# Editing an antibody Fv against a DRTGG domain-containing protein

The target is a DRTGG domain-containing protein from Spirochaetales: MITIADIITSLPAHLVSAGSHAKDIQITNIIAGDLMSDILVSVDTGCLLVTGLASEQAVRTADIVCAEAVLLVNDKLPSAGMKKLAEESGMTLLATPLPMFDACVALGNILSYS

The starting Fv, numbered sequentially along each chain: VH: QVQLQESGPGLVKPSETLSLTCTVSGFTEKYHPDHWVRQAPGKGLEWLGVIIPLGVTVYNTPFTSRLTISVDTSKNQFSLKLSSVTAADTAVYYCARVGGFTLAHWGQGTLVTVSS VL: EIVLTQSPDFQSVTPKEKVTITCRASQSVLFVLHWYQQKPDQSPKLLIKHASELLSGIPSRFSGSGSGTDFTLTINSLEAEDAATYYCQQNLQLPLTFGQGTKLEIK

Backbone model:
Amino acid sequence: MITIADIITSLPAHLVSAGSHAKDIQITNIIAGDLMSDILVSVDTGCLLVTGLASEQAVRTADIVCAEAVLLVNDKLPSAGMKKLAEESGMTLLATPLPMFDACVALGNILSYS
Amino acid sequence: QVQLQESGPGLVKPSETLSLTCTVSGFTEKYHPDHWVRQAPGKGLEWLGVIIPLGVTVYNTPFTSRLTISVDTSKNQFSLKLSSVTAADTAVYYCARVGGFTLAHWGQGTLVTVSS
Amino acid sequence: EIVLTQSPDFQSVTPKEKVTITCRASQSVLFVLHWYQQKPDQSPKLLIKHASELLSGIPSRFSGSGSGTDFTLTINSLEAEDAATYYCQQNLQLPLTFGQGTKLEIK
């Protein structure tokens, strides 16, 4: 399992919004995709949602499936509304310049050694 | 406009602790890593360490026993302490703040000389 | 630790000529490589991020290319003010590392 700090130190990533329990988050699984209807049926515990969808819908979906955090790929700029919703819902939001494949490979490597 | 300024004593005696503060203004992002980099006279750039959001520090391997990086968010400041210094620690010390995933914002640098 | 090796260490160049500086990484850094310019007695200045993205305010004669382990900084028509030391830097993983530097001087 990995922490938010592990993601920031092991990937070129930064924290956009810290949820109320960001220091205590432990990630055991990755769910990746841009189509939220697919994410909604792939629920798993301890997951990080990895997506290129820089919108409020990604935060709402993450909240519904109880994702621990959301990682935006492809250097996407979250809108002010997305940031605000993440803060209001307590969802931790991260961003990376890496494309989806490279981000998932990097995360998989970290999970294999933790 | 984002500005970083290093401050601290320019002369430190061997075996003592080097202490520097970086004061930041004009920066609006809430979550940002803050770094220290140094450059010995006539040499290249050497990364010392970072303090990242949520208070985690990562230090370059040679400095893990001697380096402490800390932050004071109420003052928009972050600091460096390097203990047990020798002449090899004589360098220009730069503070830097991440913007857009890179070290986009640098201080002007301050020379610290370690001498008896 | 990812080692970055630049070539050449030093180059004396004539204005208006094309200059090429290379950076080789000991392992893939994908595209997460950046170029800095440092003039004497100044702090480093970010020129290019992510291998090829020119920062705002940097002259278009500067360009970057490459991915994986091999990267190039090009100055297409050298100006006198381009005399400086150039560093590549990766932040794919910690510790952050810099190349040893390439010093350009004007003939």
């Amino acid at each position: 399992m990995i922490t938010i700090a592990d993601i920031i130190t092991s990937l070129p990533a930064h924290l956009v919004s810290a949820g109320s329990h960001a220091k205590d988050i432990q990630i055991t699984n990755i769910i990746a995709g841009d189509l939220m209807s697919d994410i909604l049926v792939s629920v798993d515990t301890g997951c990080l949602l990895v997506t290129g969808l820089a919108s409020e819908q990604a935060v709402r979906t993450a909240d519904i499936v109880c994702a621990e955090a959301v990682l935006l790929v492809n250097d996407k700029l979250p809108s002010a509304g997305m940031k605000k919703l993440a803060e209001e819902s307590g969802m931790t939001l991260l961003a990376t310049p890496l494309p989806m494949f490279d981000a998932c490979v990097a995360l998989g490597n970290i999970l294999s050694y933790s | 406009q984002v500005q970083l300024q290093e401050s601290g004593p320019g002369l430190v005696k061997p075996s003592e602790t080097l202490s520097l503060t970086c004061t930041v203004s004009g920066f609006t992002e809430k979550y940002h890593p803050d770094h220290w980099v140094r450059q010995a006279p006539g040499k290249g750039l050497e990364w010392l360490g970072v303090i990242i959001p949520l208070g985690v520090t990562v230090y370059n391997t040679p400095f893990t026993s001697r380096l402490t990086i800390s932050v004071d968010t109420s003052k928009n400041q972050f600091s460096l302490k390097l203990s047990s210094v020798t002449a090899a620690d004589t360098a220009v010390y730069y503070c830097a703040r991440v913007g857009g995933f890179t070290l986009a914002h640098w201080g002007q640098g301050t020379l610290v000389t370690v001498s008896s | 630790e990812i080692v970055l090796t630049q070539s050449p260490d030093f180059q004396s160049v004539t204005p208006k000529e094309k200059v090429t500086i290379t950076c080789r990484a000991s392992q893939s850094v994908l595209f997460v490589l950046h170029w800095y310019q440092q003039k004497p007695d100044q702090s480093p200045k970010l020129l290019i991020k992510h291998a090829s993205e020119l920062l705002s305010g940097i002259p278009s004669r500067f360009s970057g290319s490459g991915s994986g382990t091999d990267f190039t900084l090009t100055i297409n028509s050298l100006e006198a003010e381009d005399a400086a030391t150039y560093y590549c830097q990766q932040n794919l993983q910690l510790p952050l590392t810099f190349g040893q530097g390439t010093k350009l001087e004007i003939k």

All structures and effects on binding described here are computed predictions, not measurements.

## Round 1

Q: Light-chain Val32 rests against target Pro12. What does Val32→Tyr do?

A: Predicted affinity decreases sharply, and the starting design remains the parent sequence. The variant has no reliably modelled binding position. Tyrosine may be too bulky for the space beside Pro12.

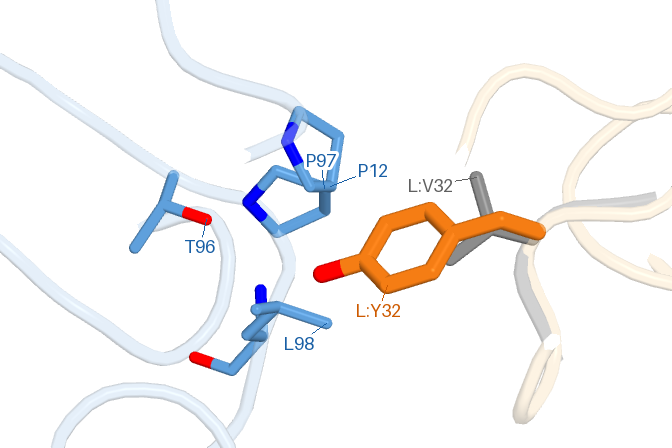
Light-chain Val32→Tyr overlaid on the parent pose (old side chain gray, new orange), with target Pro12, Thr96, Pro97 and Leu98 in blue. Only one of the repeated predictions is pictured each time, with dashes for its possible hydrogen bonds; the text goes by what most predictions agree on, which may be fewer bonds.

## Round 2

Q: Heavy-chain Phe101 contacts target Ala13, His14 and Ala95 through Pro97, while light-chain Leu92 grazes target Ser10 through Pro12. What follows from Phe101→Gln with Leu92→Trp?

A: The pair is predicted to bind far worse and is dropped. No dependable complex emerges. Polar glutamine may replace the ring's packing poorly, though neither edit is tested alone.

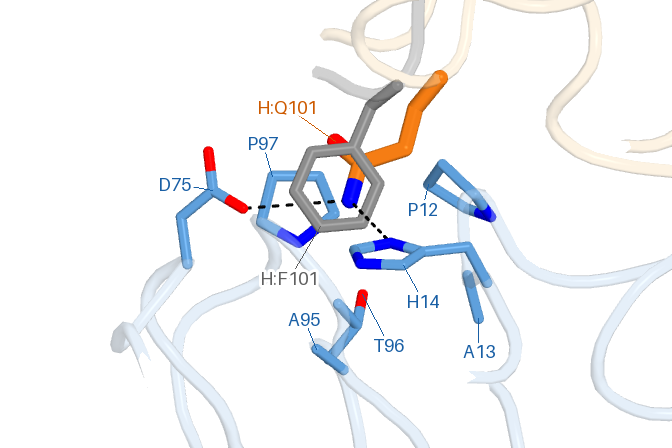
Heavy-chain Phe101→Gln near target Ala13, His14 and Pro97.

## Round 3

Q: Heavy-chain Gly99, in CDR-H3, has no lasting contact with the target. How does Gly99→Asp fare?

A: Predicted affinity increases, and Asp99 enters the parent sequence. Aspartate makes no lasting contact either, so contacts do not explain the gain. Replacing flexible glycine might steady the loop.

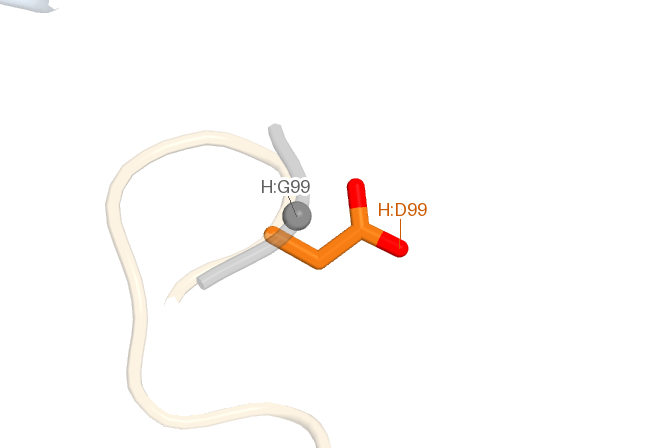
Heavy-chain Gly99→Asp, with no target residue near enough to draw.

## Round 4

Q: Heavy-chain Phe101 now also touches target Pro12, as light-chain Val32 does. What happens with Phe101→Arg plus Val32→Tyr?

A: Predicted affinity falls steeply, so neither edit stays. The Fv cannot be placed with confidence. Tyr32 was damaging alone and could account for this, leaving arginine's effect unknown.

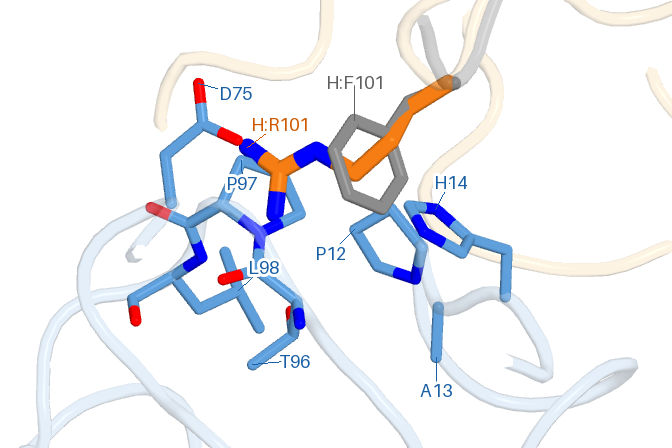
Heavy-chain Phe101→Arg overlaid on the parent pose, near target Pro12, His14, Asp75 and Pro97.

## Round 5

Q: Light-chain Val32 and Leu94 lie against target Pro12 and Thr9, respectively. What comes of Val32→Tyr with Leu94→Thr?

A: This variant is predicted to bind much worse and is discarded. Its position on the target is uncertain. Tyrosine is again the likely burden, so little is learned about threonine.

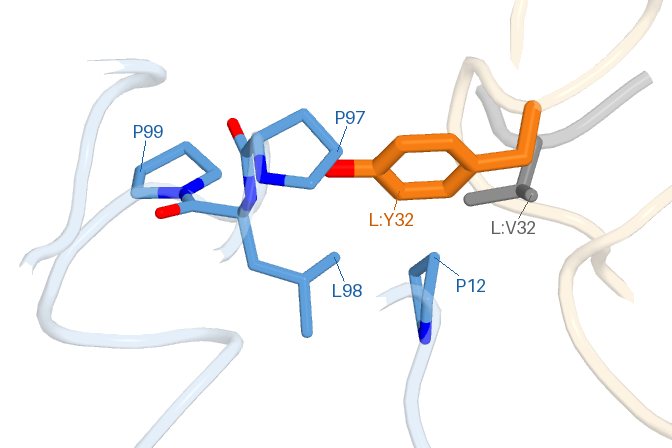
Light-chain Val32→Tyr near target Pro12, Pro97, Leu98 and Pro99.

## Round 6

Q: Heavy-chain Phe101 spans the target segments around His14 and Pro97, and light-chain Leu30 meets target Asp102. How do Phe101→Met and Leu30→Asp perform?

A: A large decrease in predicted affinity leaves the parent sequence unchanged. No trustworthy arrangement is found. The new aspartate may repel target Asp102, although methionine could also contribute.

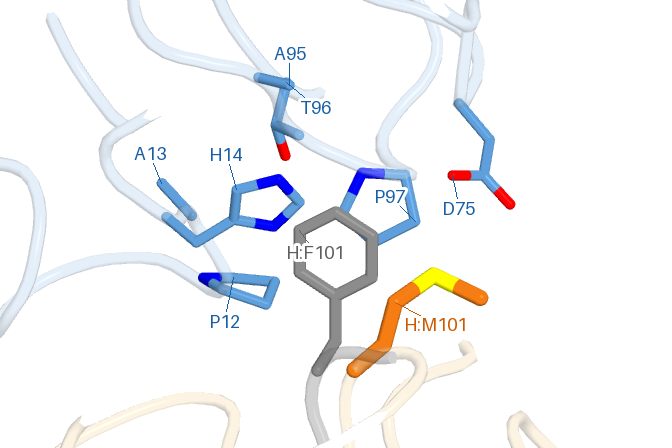
Heavy-chain Phe101→Met overlaid on the parent pose, near target Pro12, His14 and Pro97.

## Round 7

Q: Light-chain Leu92 now sits against target Pro12, and light-chain Leu94 against target Thr9. What is the effect of Leu92→Ile with Leu94→Ala?

A: The Fv is predicted to bind far worse, and both edits are dropped. Its new contacts cannot be assigned reliably. Alanine may fall short of Thr9, or isoleucine's branching near the backbone may disturb CDR-L3.

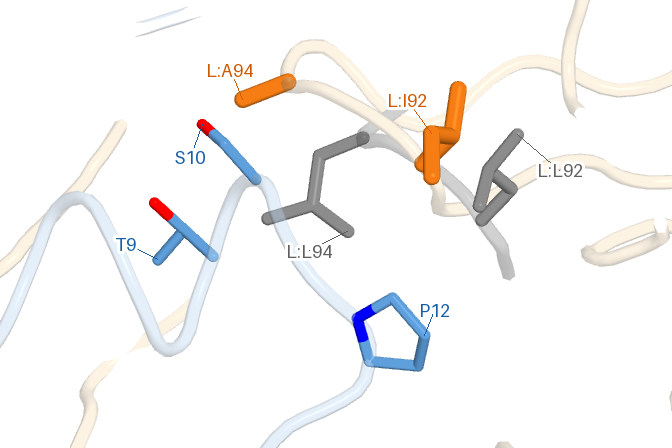
Light-chain Leu92→Ile and Leu94→Ala near target Thr9, Ser10 and Pro12.

## Round 8

Q: Target Thr9 is brushed by heavy-chain Val58 and contacted more fully by light-chain Leu94. What do Val58→Asp and Leu94→Phe do together?

A: They greatly decrease predicted affinity and are not kept. The modelled complex is unreliable. A partly buried charge or an oversized ring near Thr9 could be responsible.

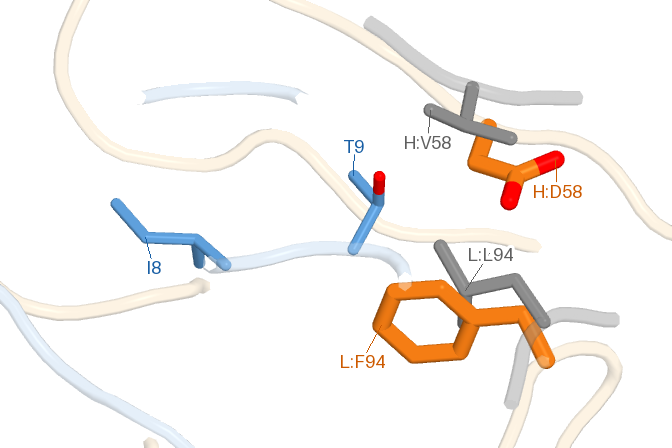
Light-chain Leu94→Phe and heavy-chain Val58→Asp near target Ile8 and Thr9.

## Round 9

Q: Heavy-chain Ile52 touches target Ala5 and Ile8, whereas heavy-chain Thr57 has no regular target partner. What about Ile52→Pro with Thr57→Lys?

A: Much worse binding is predicted, and the parent sequence stands. No clear binding geometry results. Proline restricts the backbone and might distort CDR-H2 where it meets the target helix, but lysine's share is unknown.

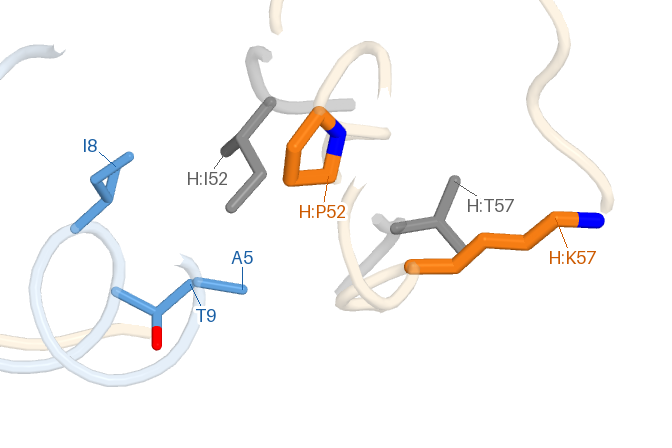
Heavy-chain Ile52→Pro and Thr57→Lys overlaid on the parent pose, near target Ala5, Ile8 and Thr9.

## Round 10

Q: Heavy-chain Tyr31 lies along target Leu15, Val16, Ser17 and Ala18. How does Tyr31→Trp compare?

A: Predicted affinity decreases, so tyrosine stays. Tryptophan keeps Leu15, Val16 and Ala18 but loses Ser17, suggesting that its larger ring system follows this strand less closely.

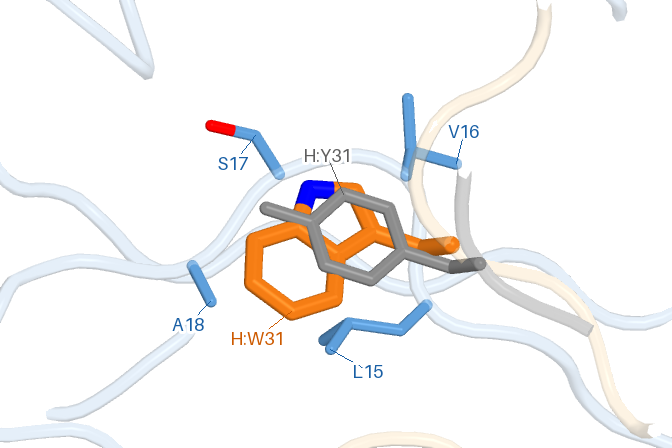
Heavy-chain Tyr31→Trp beside target Leu15 through Ala18.

## Round 11

Q: Light-chain Val32 contacts target Pro12, and light-chain Leu96 has no persistent target contact. What results from Val32→Leu with Leu96→Tyr?

A: The pair is predicted to bind better, and both edits join the parent sequence. Leu32 reaches target Pro97 as well as Pro12, while Tyr96 finds no steady partner. Heavy-chain Phe101 trades target Pro12 and Ala13 for Asp75, which light-chain Glu53 also approaches despite their like charges. Leucine plausibly fills nonpolar space between the prolines without tyrosine's bulk, though Tyr96 could help indirectly.

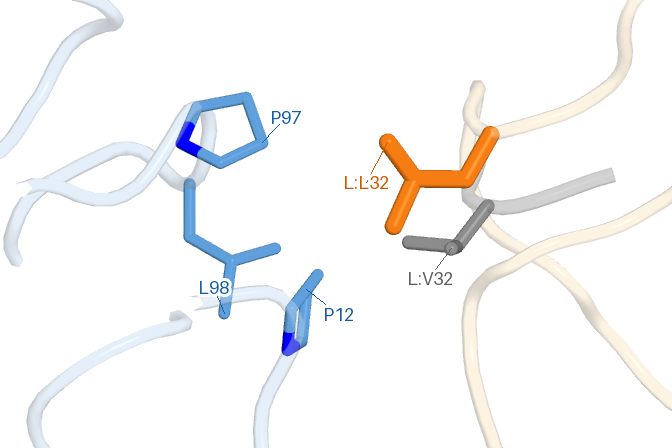
Light-chain Val32→Leu near target Pro12, Pro97 and Leu98.

## Round 12

Q: Light-chain Phe31 leans on target Pro97 and Pro99, and light-chain Leu94 on target Thr9. How do Phe31→Gln and Leu94→Lys fare?

A: Predicted affinity decreases, and the pair is set aside. Gln31 loses steady contact, while Lys94 hydrogen-bonds to the backbone of target Ile8, and light-chain His50 to target Asp75. Heavy-chain Tyr31 loses its hydrogen bond to target Ala18, and heavy-chain Leu54 leaves target Ala22. The new polar contacts apparently do not repay these losses.

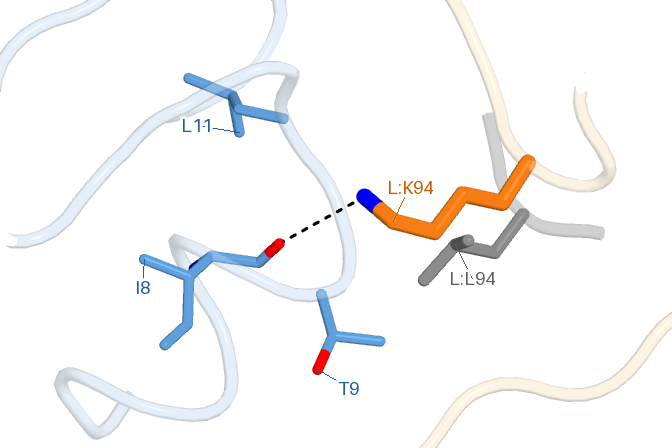
Light-chain Leu94→Lys near target Ile8, Thr9 and Leu11.

## Round 13

Q: Heavy-chain Pro33 meets target His14, and heavy-chain Val58 skims target Thr9. What do Pro33→Thr and Val58→Leu bring?

A: Predicted affinity is about unchanged, so the parent sequence is retained. Thr33 lets go of His14, while Leu58 settles against Thr9. Packing is added at target Ala5, Ala13 and Pro97, but heavy-chain Glu29 loses its salt bridge to target Lys83. Gains and losses may cancel.

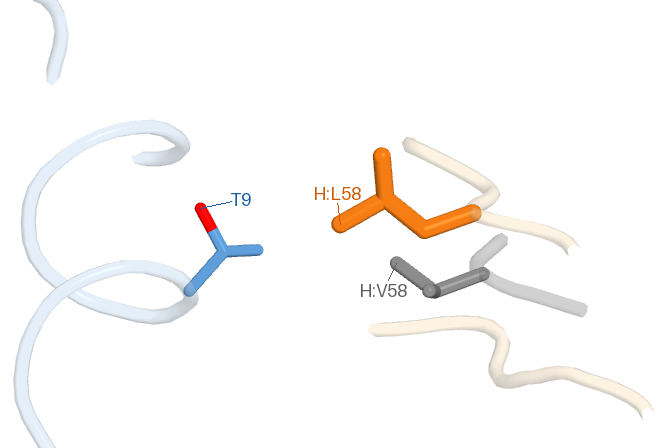
Heavy-chain Val58→Leu beside target Thr9.

## Round 14

Q: Heavy-chain Tyr31 covers target Leu15 through Ala18 and hydrogen-bonds to the Ala18 backbone, while light-chain Leu30 touches target Asp102. What follows from Tyr31→Ser with Leu30→Asn?

A: The variant is predicted to bind far worse and is dropped. Ser31 only grazes Leu15, and Asn30 only brushes target Leu98 and Asp102. Serine is probably too short to cover the strand, though both edits thin the interface.

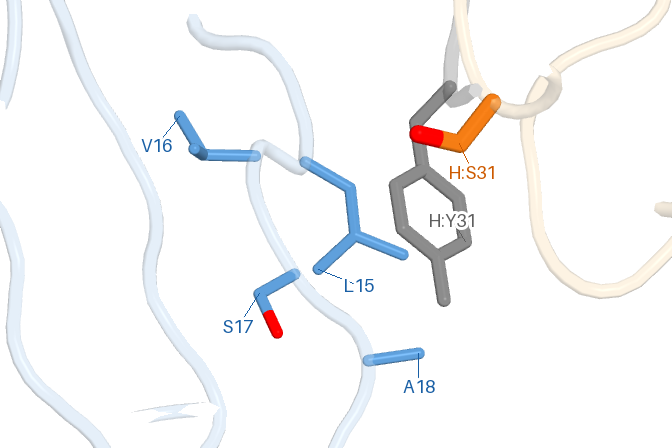
Heavy-chain Tyr31→Ser beside target Leu15 through Ala18.

## Round 15

Q: Light-chain Asn91 lightly touches target Pro12, and light-chain Leu92 rests against it. What happens with Asn91→Ser and Leu92→Trp?

A: Predicted affinity holds roughly level, and neither edit is adopted. Ser91 still grazes Pro12, while Trp92 keeps Pro12 and adds target Leu98. Light-chain Phe31 also reaches Leu98, heavy-chain Phe101 regains target Ala13, and light-chain Glu53 is no longer near target Asp75. These contacts do not explain the absence of a gain. Tolerance of Trp92 here does point toward Gln101 as the problem in round 2.

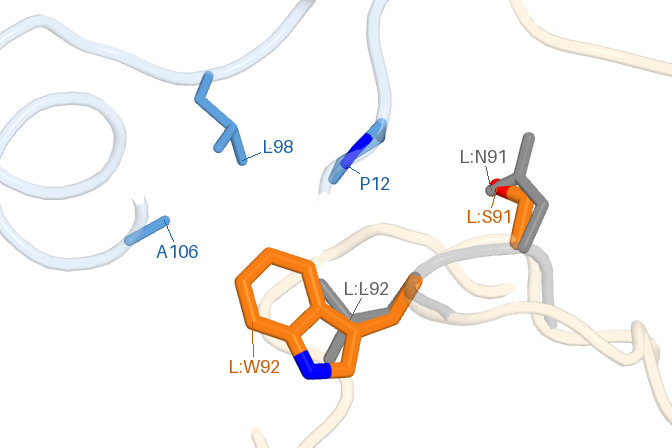
Light-chain Leu92→Trp and Asn91→Ser near target Pro12, Leu98 and Ala106.

## Round 16

Q: Heavy-chain Tyr31 lines target Leu15 through Ala18, and light-chain Phe31 contacts target Pro97 and Pro99. What is the effect of Tyr31→Ser with Phe31→Ala?

A: Predicted affinity drops sharply, so both rings stay. Serine scarcely reaches Leu15, alanine holds no steady contact, and heavy-chain Leu54 loses target Ala22. Stripping aromatic surface from both chains probably removes too much packing.

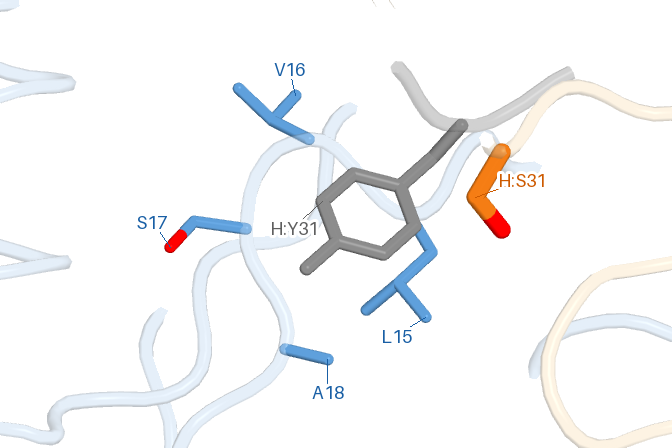
Heavy-chain Tyr31→Ser with target Leu15, Val16, Ser17 and Ala18.

## Round 17

Q: Heavy-chain Pro33 touches target His14, and heavy-chain Phe101 contacts target His14, Asp75 and Ala95 through Pro97. How do Pro33→Ser and Phe101→Leu perform?

A: Predicted affinity increases, and both enter the parent sequence. Ser33 has no lasting target contact. Leu101 keeps His14 and Pro97, exchanging Asp75, Ala95 and Thr96 for target Pro12 and Ala13. Light-chain Glu53 also no longer sits close to Asp75. A snugger hydrophobic fit and less repulsion may explain the gain, but serine's contribution cannot be separated.

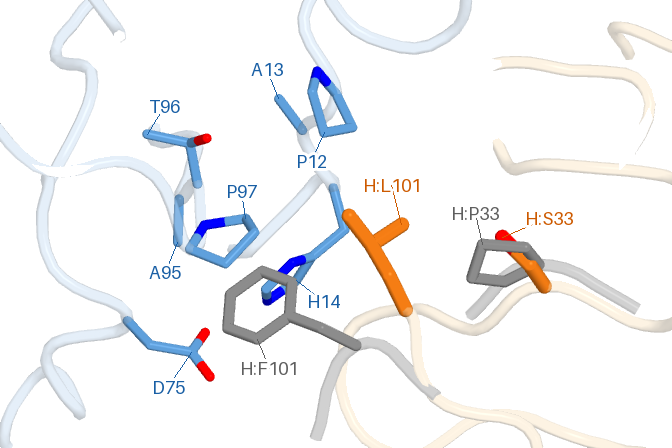
Heavy-chain Phe101→Leu and Pro33→Ser near target Pro12, Ala13, His14 and Pro97.

## Round 18

Q: Heavy-chain Tyr31 still lies along target Leu15 through Ala18, with its backbone hydrogen bond to Ala18. What does Tyr31→Arg do?

A: The Fv is predicted to bind much worse, and tyrosine is kept. No credible placement emerges. A flexible, charged side chain presumably cannot reproduce the ring's fit along the strand.

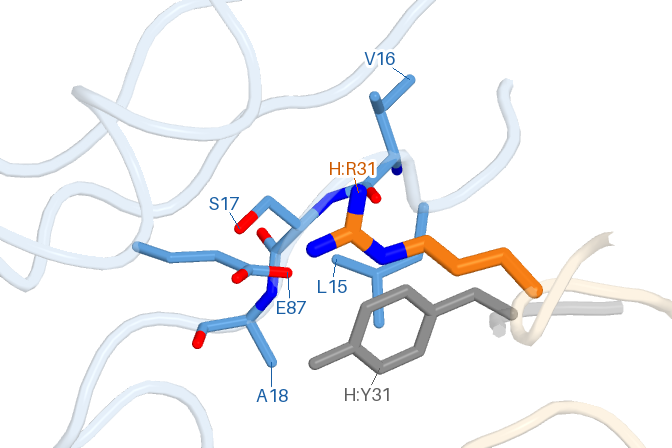
Heavy-chain Tyr31→Arg overlaid on the parent pose, near target Leu15 through Ala18 and Glu87.

## The resulting design and what the predictions favor

The best design comes from round 17 and is predicted to bind far better than the start. It carries heavy-chain Pro33→Ser, Gly99→Asp and Phe101→Leu, with light-chain Val32→Leu and Leu96→Tyr.

Its sequence: VH: QVQLQESGPGLVKPSETLSLTCTVSGFTEKYHSDHWVRQAPGKGLEWLGVIIPLGVTVYNTPFTSRLTISVDTSKNQFSLKLSSVTAADTAVYYCARVDGLTLAHWGQGTLVTVSS VL: EIVLTQSPDFQSVTPKEKVTITCRASQSVLFLLHWYQQKPDQSPKLLIKHASELLSGIPSRFSGSGSGTDFTLTINSLEAEDAATYYCQQNLQLPYTFGQGTKLEIK

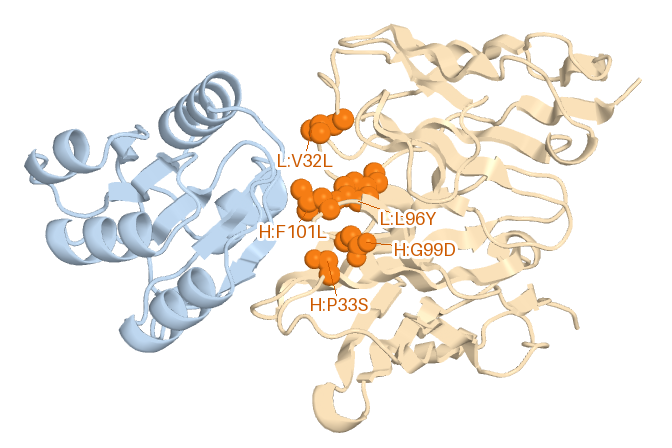
The final complex, with the target pale blue, the binder pale orange and side chains that differ from the start as orange spheres.

The predictions favor a largely hydrophobic interface with carefully sized side chains. Heavy-chain position 31 prefers tyrosine, which covers target Leu15 through Ala18 and hydrogen-bonds to the backbone. Leucines at heavy-chain 101 and light-chain 32 bridge target Pro12 and Pro97, although each arrived with a companion edit. Heavy-chain Asp99 is favored without steady target contact.

Around this core, heavy-chain Ile52 meets target Ile8, and heavy-chain Pro53 and Leu54, never edited, meet target Leu15. Light-chain Leu30, Phe31 and Leu94 rest on target Asp102, Pro99 and Thr9, respectively. Heavy-chain Glu29 adds a salt bridge to target Lys83.

The predictions argue most directly against tyrosine at light-chain 32 and arginine or tryptophan at heavy-chain 31. With less certainty, because the edits were paired, they also disfavor serine at heavy-chain 31, proline at heavy-chain 52, polar residues at heavy-chain 101 or light-chain 30, and giving up light-chain Phe31 or Leu94.